Mutating a nanobody against a Pantoea cupin protein

The target was a cupin domain-containing protein from Pantoea, possibly one domain of a longer chain. The site was a surface of strands and adjoining loops that offered acidic side chains, an arginine, a methionine and backbone groups available for hydrogen bonding.

Target sequence: MKPVLFTAQQQQDLSPWEPIASPLSEPCSMHRAAETEIAQYPGTSMGIWDCTPGIWRRGLMQREYCYFLSGHCFFTPDGGETLEIKAGDSIFFPQQTHGTWDVRETVRKAFFIMGDQPV

Starting nanobody sequence: QVQLQESGGGSVQAGGSLKLSCAASGRTFSRLSIGWFRQAPGQDREFVATILYNGATYYADSVKGRFTISRDNAKNTGYLQMNSLKPEDTAVYYCAAVSGNSGPDPSDYAYWGQGTQVTVSS

Backbone model:
């Protein structure tokens, strides 16, 4: 198995902006990503993600680690307390996390999505 | 915009099999996560299975080992193979999609098909 490098150039190859699926506010948050898969671990990837201001619902099937490079947002897990997230913060999402994002300033995060099955 | 069309529903006796298809148009299919939900009369829409854009699959406990979700990106189509069907599987089955990652809640999906009826007789 070999290291997988995700270069700064690859991180600039961002998808087109798209609206968030379940917005709770207007104007709707827009998001985009650049991502590379780690083929030796199916379902595992790392990437860069941008999201513009807005409030929206999010559920995640997979465990995910995020480091926020810029911006300001809040995440409220269902049944839990609101977490304030600023540039330099990290957050870990357990599998099947569901909650509400409140993005106040356009965020950029580096993410690592953890697949559930070994190679 | 993404448009989804289910097919492959119908009636089958308990123990039988059906294969549902979800044809997508209007956007790059390889970036979509595809989910299947079902709704019996008088009940809430229930998560069945999802195949994420990165190929990872997840199943509701009630269908694990019996249902298999898959995708063919060349044909812009998702599939749900349903084996060992039980009367409790009787429902309208909906295909759903969203760009990027997704979850088990209907609100995690942006695009929805019209539904296809599956009826399992004892």
């Amino acid at each position: 198995m070999k290291p997988v490098l995700f270069t700064a150039q690859q991180q600039q190859d961002l998808s087109p902006w798209e609206p968030i699926a379940s917005p709770l506010s207007e104007p709707c948050s827009m998001h985009r990503a650049a991502e590379t898969e780690i083929a030796q671990y199916p379902g595992t990837s790392m990437g860069i993600w941008d999201c513009t201001p807005g409030i929206w619902r999010r559920g995640l099937m997979q465990r995910e680690y995020c480091y926020f490079l810029s911006g300001h947002c809040f995440f409220t897990p269902d049944g839990g307390e609101t977490l304030e997230i600023k540039a330099g913060d990290s957050i870990f999402f357990p599998q099947q996390t569901h909650g509400t994002w409140d993005v106040r300033e356009t965020v950029r995060k580096a993410f690592f999505i953890m697949g559930d099955q070994p190679v | 915009q993404v448009q989804l069309q289910e097919s492959g529903g119908g009636s089958v006796q308990a123990g039988g099999s059906l294969k549902l298809s979800c044809a997508a148009s209007g956007r790059t299919f390889s970036r979509l996560s595809i989910g299947w939900f079902r709704q019996a009369p008088g009940q809430d829409r229930e998560f069945v299975a999802t195949i994420l854009y990165n190929g990872a699959t997840y199943y509701a406990d009630s269908v694990k080992g019996r249902f298999t979700i898959s995708r063919d990106n060349a044909k812009n189509t998702g599939y749900l193979q349903m084996n060992s069907l039980k009367p409790e599987d009787t429902a309208v089955y909906y295909c759903a999609a969203v760009s990027g990652n997704s979850g088990p809640d209907p609100s995690d999906y942006a695009y929805w098909g019209q539904g296809t009826q599956v009826t399992v007789s004892s």

Residues are numbered sequentially along each chain, without an antibody scheme. Every structure and every gain, loss or lack of change described here was computed rather than measured. Each step mutated the parent sequence, meaning the best design up to that point.

In the starting model, the binder's CDR1 loop formed salt bridges from R27 to target E18 and from R31 to target E35. CDR2 lay against target E35, G43, M61, Q62 and D116. CDR3 followed the target backbone at G59 and M61 and also reached target R58, H98 and S22.

The first step combined G103D with S107Y, and predicted binding was weaker. In the parent sequence, binder G103 had made a backbone-to-backbone hydrogen bond with target G59, and the backbone of binder S107 had bonded to target S22. The mutant could not be placed reliably on the target. Aspartate may have crowded the close approach between backbones, though the tyrosine could also have contributed. Both mutations were dropped.

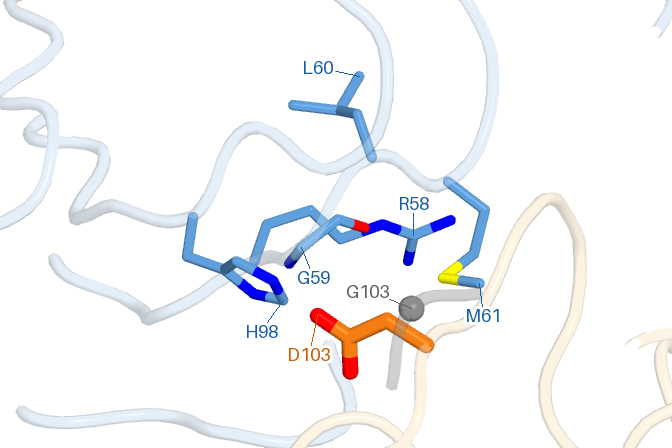
Binder G103D is shown near target G59, M61 and H98, with the old side chain in gray, the new one in orange and target residues in blue. The close-ups each come from a single predicted structure, whose polar contacts are dashed; the discussion ignores those that don't recur across predictions.

L52S, P104V and D108Q came next and also weakened predicted binding. Binder L52 had rested against target Q62 and binder P104 against target M61, while binder D108 had hydrogen-bonded to target H98 and the G59 backbone. No dependable model of the new complex emerged. Serine offers much less packing surface than leucine, which was one plausible cost. The parent sequence stayed.

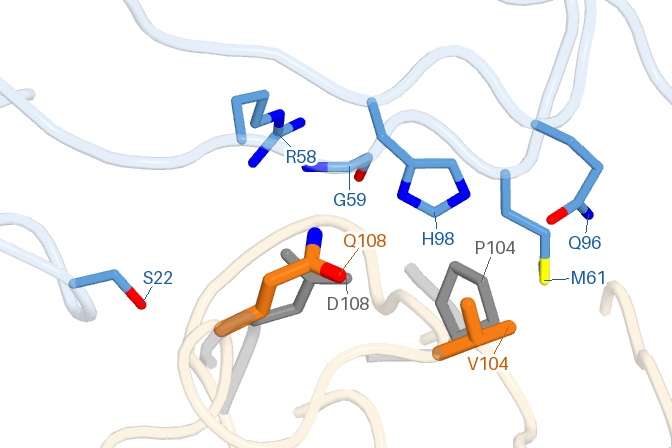
Binder D108Q and P104V are shown with target G59, M61, Q96 and H98.

With Y58N and P104A, predicted binding was again weaker. The ring of binder Y58 had covered target M61, Q62 and D116, with a hydrogen bond to D116, and binder P104 had also met M61. The mutant's position was uncertain, but both replacements were smaller and probably left less nonpolar surface for the methionine. Neither was kept.

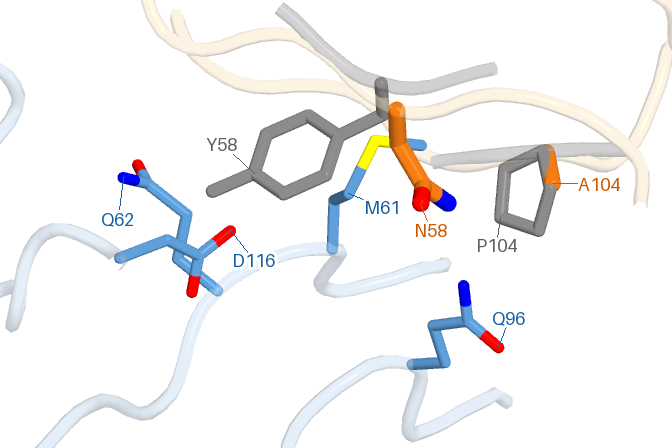
Binder Y58N and P104A appear beside target M61, Q62, Q96 and D116.

The step carrying R27S, R31E and S102R gave weaker predicted binding and was discarded. It removed the binder arginines that had paired with target E18 and E35, and changed a serine whose backbone had bonded to target M61. With no trustworthy structure, the cause could only be inferred: binder E31 might have repelled target E35, and binder R102 might have repelled target R58.

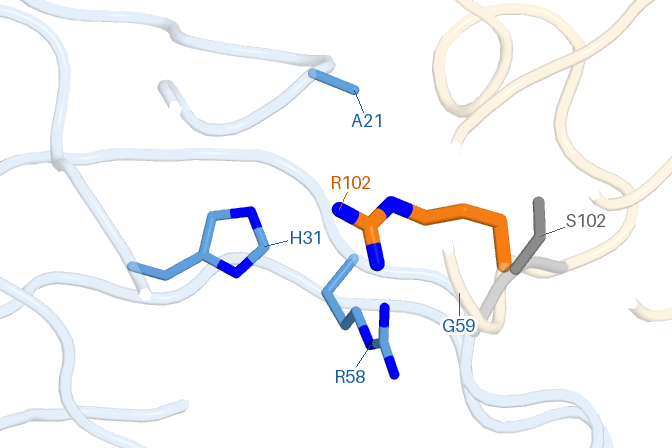
Binder S102R is shown with target A21, H31, R58 and G59.

Y58F, G103S and S107R together left predicted binding about the same. Binder F58 still lay against target M61 and Q62 but gave up D116, and binder S103 lost the backbone bond to target G59. Binder R107 kept its backbone bond to target S22 while sitting near the like charge of target R57, which gained a salt bridge with binder D105. Target M61 traded contacts with binder F47, T50 and S102 for packing with L52. Gains and losses may have cancelled, and the ring at binder position 58 seemed more important than its hydroxyl. The parent sequence was retained.

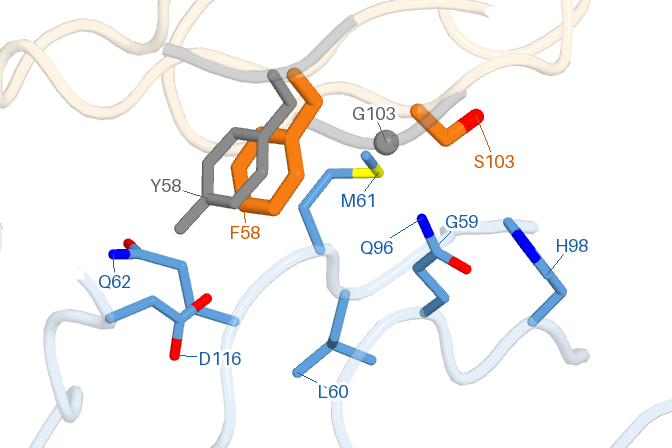
Binder Y58F and G103S are drawn with target G59, M61, Q62 and D116.

S102E and D105L made predicted binding stronger. Where binder S102 had bonded to target M61 through its backbone, E102 lay along target R58, formed a salt bridge with it and hydrogen-bonded to the target G59 backbone. Binder L105 packed against target H98 as the aspartate had, but without a charge to strip of water. Binder N101 gained bonds to the target backbone at M61 and Q62, while binder S99 lost its bond to target E18. The new charge pair was a likely contributor, although neither mutation was tested alone. This design became the parent sequence.

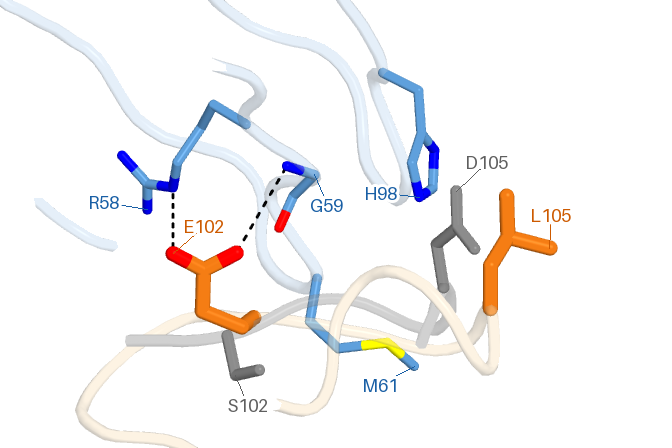
Binder S102E and D105L are shown with target R58, G59, M61 and H98.

After L52Q and N101E, predicted binding was much weaker, and both were rejected. Binder L52 had packed against target M61 and Q62. Binder N101 had been tucked against target Q62 and I113, hydrogen-bonding to the target backbone and to E64. The mutant had no reliable binding geometry. Glutamate cannot donate hydrogen bonds as asparagine does and might have repelled target E64, while glutamine would have made a nonpolar contact more polar.

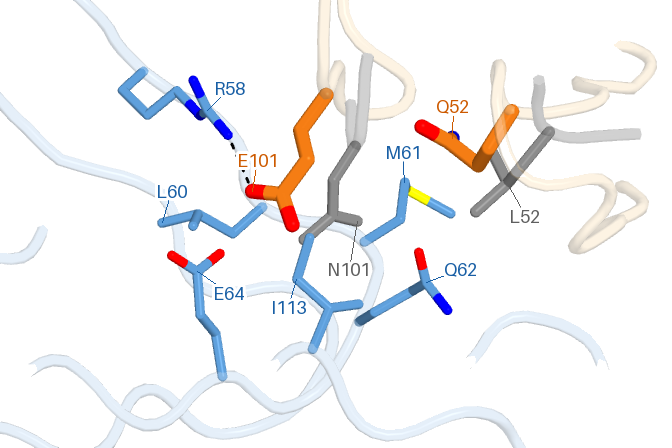
Binder N101E and L52Q appear among target R58, M61, Q62, E64 and I113.

Pairing E102D with P104V produced no clear change in predicted binding. The shorter binder D102 lost the salt bridge to target R58, instead bonding to the target backbone at G59 and M61 and packing against M61. Binder V104 held on to target M61 but not Q96. The rearranged contacts may have compensated, and valine was evidently tolerable in this setting. The parent sequence kept E102 and P104.

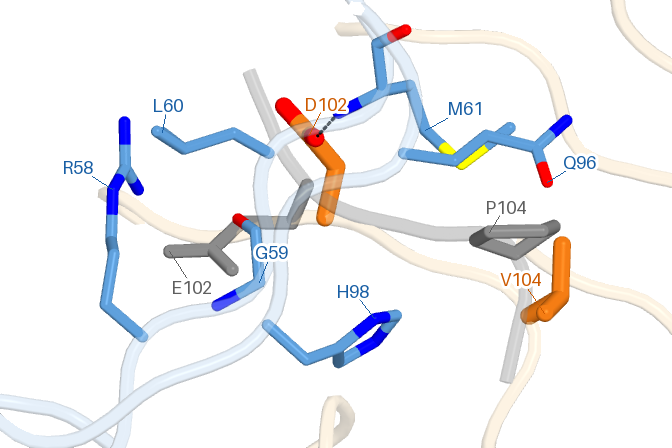
Binder E102D and P104V are shown with target R58, G59, M61 and Q96.

T28I and A56G followed, and predicted binding grew stronger. Binder position 28 made no lasting target contact before or after, and position 56 went from grazing target G43 and Q62 to grazing only G43, so direct contacts did not explain the gain. Nearby, binder N54 gained packing with target E37 and a backbone-to-backbone bond with G43, perhaps because glycine let CDR2 settle differently. Binder N101 rearranged its hydrogen bonds, and binder R31 lost its salt bridge to target E35. Both mutations entered the parent sequence.

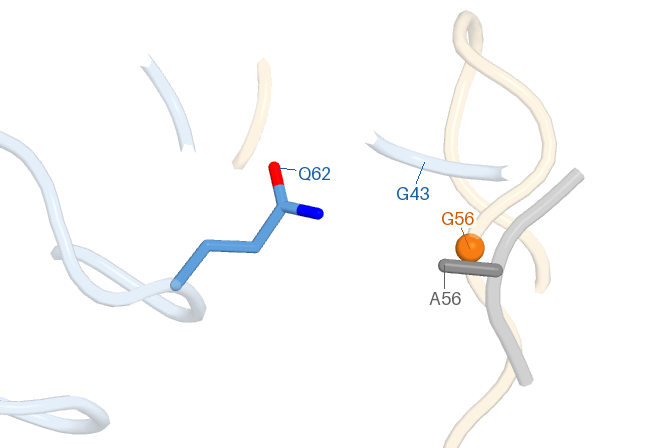
Binder A56G is shown next to target G43 and Q62.

The combination of G55N and N101H weakened predicted binding. Binder N55 added a hydrogen bond to target E37, where glycine had only brushed G43. Binder H101, however, abandoned the asparagine's bonds to target R58, M61 and Q62 and lay against target H31, A33 and W49. The ring probably could not fit the polar niche that the small amide had occupied. The pair was set aside.

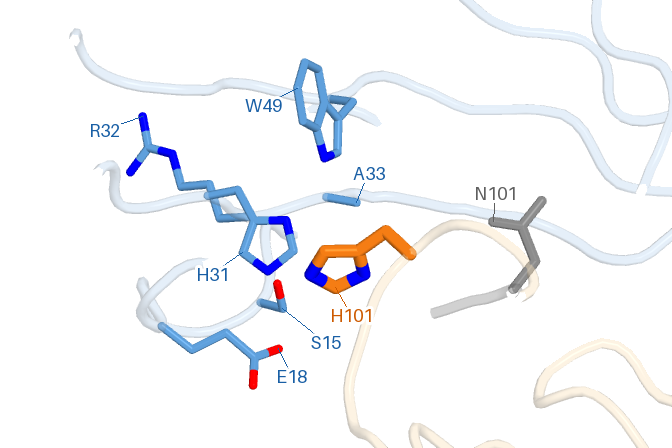
Binder N101H is shown near target H31, A33 and W49, with the earlier binder superimposed on the new pose.

R27Y, F29Y and G55N yielded stronger predicted binding. Binder Y27 gave up the salt bridge to target E18 and only skimmed it, but Y29 packed against that glutamate, whereas F29 had made no stable contact. Binder N55 again bonded to target E37, and binder R31 recovered its salt bridge with target E35. The credit could not be divided, though the presence of G55N here pointed to N101H as the likelier problem in the preceding step. All three mutations were carried into the parent sequence.

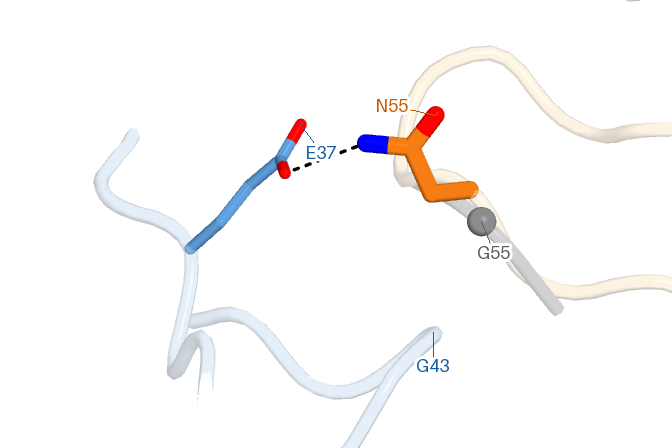
Binder G55N is drawn with target E37 and G43.

With Y29F, L52I and Y53A, predicted binding became much weaker. Binder F29 lost contact with target E18, while I52 preserved the packing against target M61 and Q62. Binder Y53 had both packed against and hydrogen-bonded to target E35, and alanine did neither. The salt bridge from binder R31 and the backbone pairing of binder N54 with target G43 went too. The missing tyrosine contacts looked more costly than the leucine swap, and the parent sequence stood.

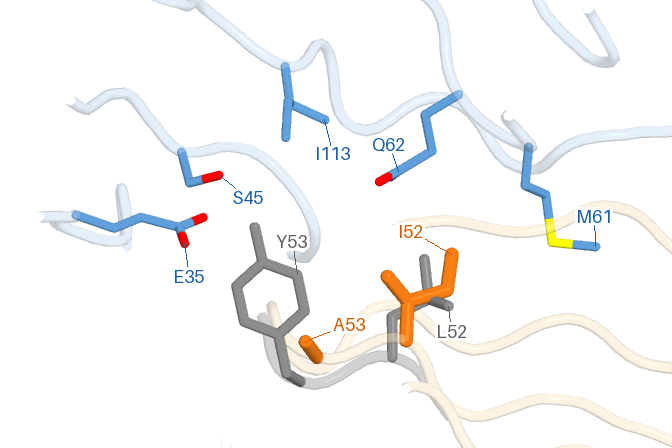
Binder L52I and Y53A appear with target E35, S45, M61 and Q62.

G56Q and S99Y greatly weakened predicted binding and were not kept. Both residues had been marginal contacts, and both now touched more of the target: binder Q56 packed against target G43 and bonded to the D116 backbone, and binder Y99 leaned on target E18. Yet binder N54 lost its packing with target E37 and its backbone pairing with G43, and binder Y58 lost its bond to target Q62. The added bulk may have displaced contacts worth more than those it created.

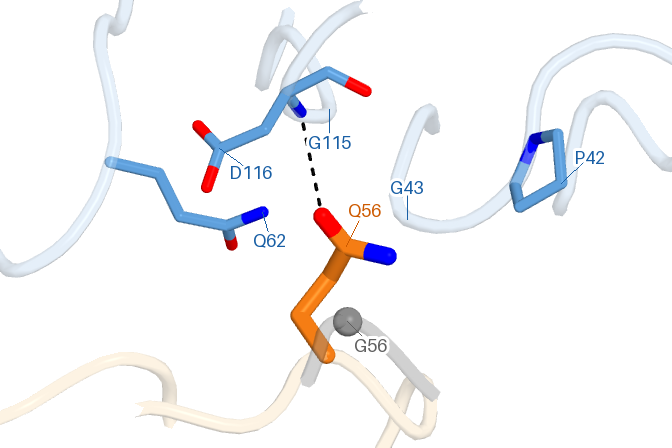
Binder G56Q is shown with target P42, G43, Q62 and D116.

For R31Y with Y53H, predicted binding was far weaker. Binder Y31 packed against target S15 in place of the salt bridge to E35, while binder H53 retained packing and a hydrogen bond with that glutamate. Farther away, binder Y29 left target E18, and binder N101 and G103 lost bonds to target Q62 and G59, respectively. An earlier design had improved despite losing the R31 salt bridge, so this wider loosening probably mattered too. The parent sequence was unchanged.

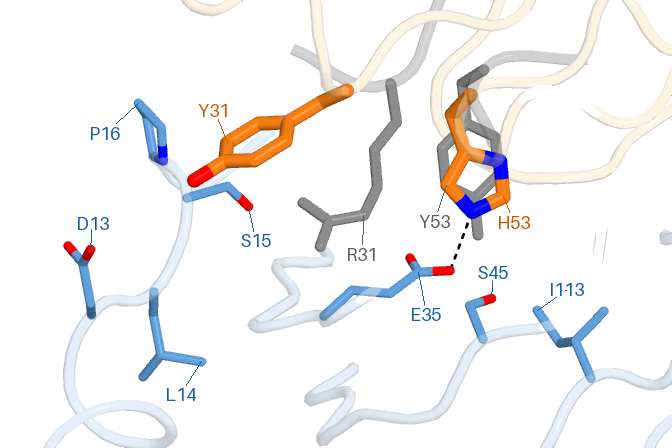
Binder R31Y and Y53H are drawn near target S15, E35 and S45.

Introducing G103W and A110Y led to much weaker predicted binding. Binder Y110 packed against target A21 and S22 and bonded to S22, where alanine had hardly reached the target. Binder W103, though, lost the backbone bond to target G59 and made only glancing contact, and binder E102 lost its own bond to G59. Since serine had been tolerated at position 103, the size of tryptophan was a likelier cause than the loss of glycine as such. Both mutations were discarded.

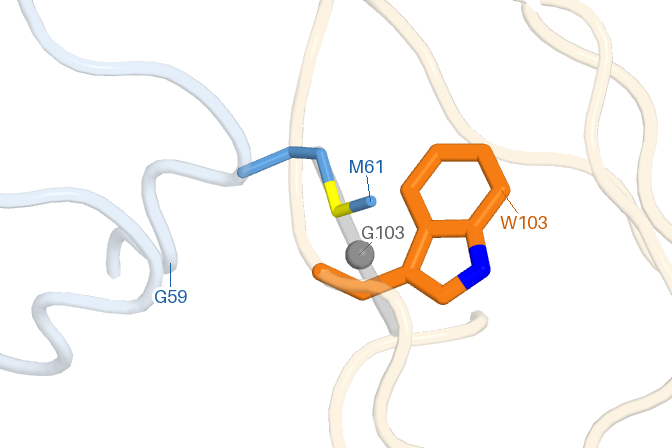
Binder G103W is shown beside target G59 and M61.

Y53W and P104T also left predicted binding far weaker. Binder W53 still packed against target E35 but no longer hydrogen-bonded to it, and binder T104 kept target M61 while losing Q96. Binder Y29, R31 and N54 lost contacts with target E18, E35 and G43, respectively, much as in the step containing Y53A. Tyrosine at 53 may therefore have helped to seat both CDR1 and CDR2, although it was never mutated alone. Neither mutation was adopted.

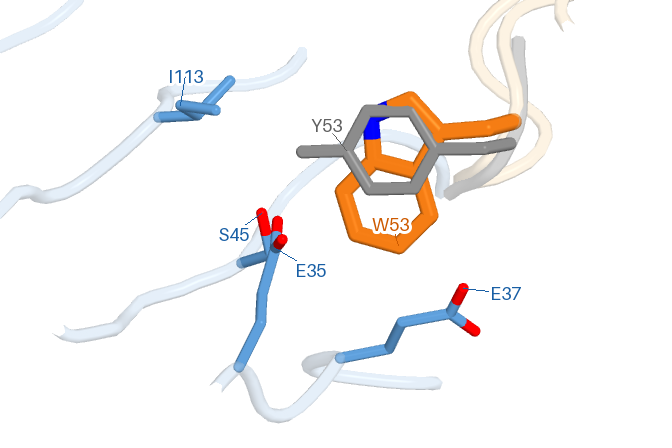
Binder Y53W appears with target E35, E37, S45 and I113.

When L105S was combined with D108Q, predicted binding weakened sharply. Binder L105 had packed against target H98, and serine made no persistent contact. Binder Q108 kept the hydrogen bond to target H98 and added contacts with G59. Lost leucine packing was the visible cost, but removing the charge at 108 might also have hurt, since both designs containing D108Q fared poorly. The parent sequence remained.

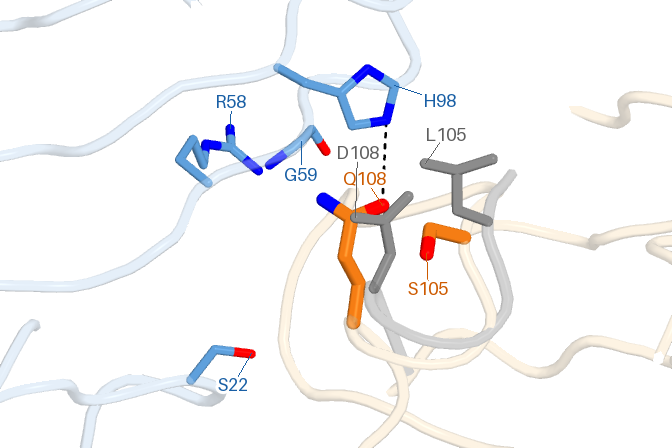
Binder D108Q and L105S are shown with target S22, R58, G59 and H98.

S30T, R31K and N54P gave much weaker predicted binding and were rejected. Binder S30 had only grazed the target, and R31 had paired with target E35. Binder N54 had packed against target E37 and G43 and hydrogen-bonded to G43 and Q62. The mutant complex could not be modelled with confidence. Proline was the most plausible cause, because it lacks both the side-chain amide and the backbone NH and restricts loop shape.

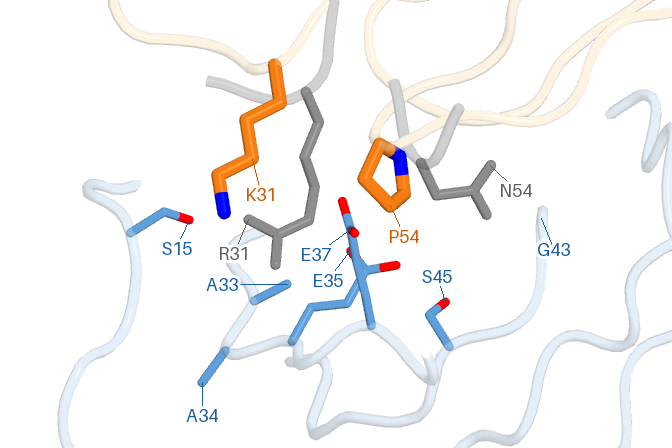
Binder N54P and R31K are drawn with target E35, E37, G43 and S45.

The best design overall carried R27Y, T28I, F29Y, G55N, A56G, S102E and D105L. Its predicted binding was much stronger than that of the starting nanobody, and its interface was modelled with confidence.

Final sequence: QVQLQESGGGSVQAGGSLKLSCAASGYIYSRLSIGWFRQAPGQDREFVATILYNNGTYYADSVKGRFTISRDNAKNTGYLQMNSLKPEDTAVYYCAAVSGNEGPLPSDYAYWGQGTQVTVSS

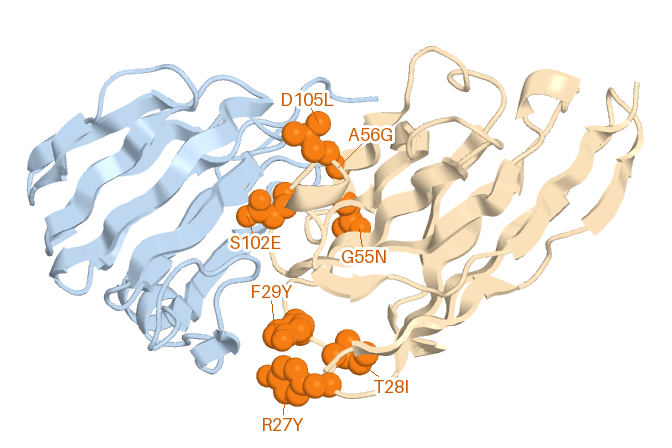
The whole final complex is shown with the target in pale blue, the binder in pale orange and the side chains that differ from the start as orange spheres.

In CDR3, the predictions favored a close fit along target R58 to Q62: a small amide at binder 101, an acid at 102, glycine or another small neutral residue at 103, and proline or valine at 104 against target M61. Target H98 was best served by leucine at binder 105 and aspartate at 108. In CDR2, they favored leucine at 52 and an aromatic ring at 58 over target M61 and Q62, tyrosine at 53 against target E35, asparagines at 54 and 55 by target G43 and E37, and glycine at 56. In CDR1, they favored Y29 against target E18 and R31 opposite target E35.

Because mutations always came in groups, these preferences were inferences. The predictions argued against bulk at binder 56 or 103, an acid at 31, 101 or 103, a ring at 101, arginine at 102, proline at 54, and small polar replacements for the packing residues at 52, 58 and 105. They gave little reward for new contacts made at the expense of the close fit to the target backbone around G43 and G59 to Q62.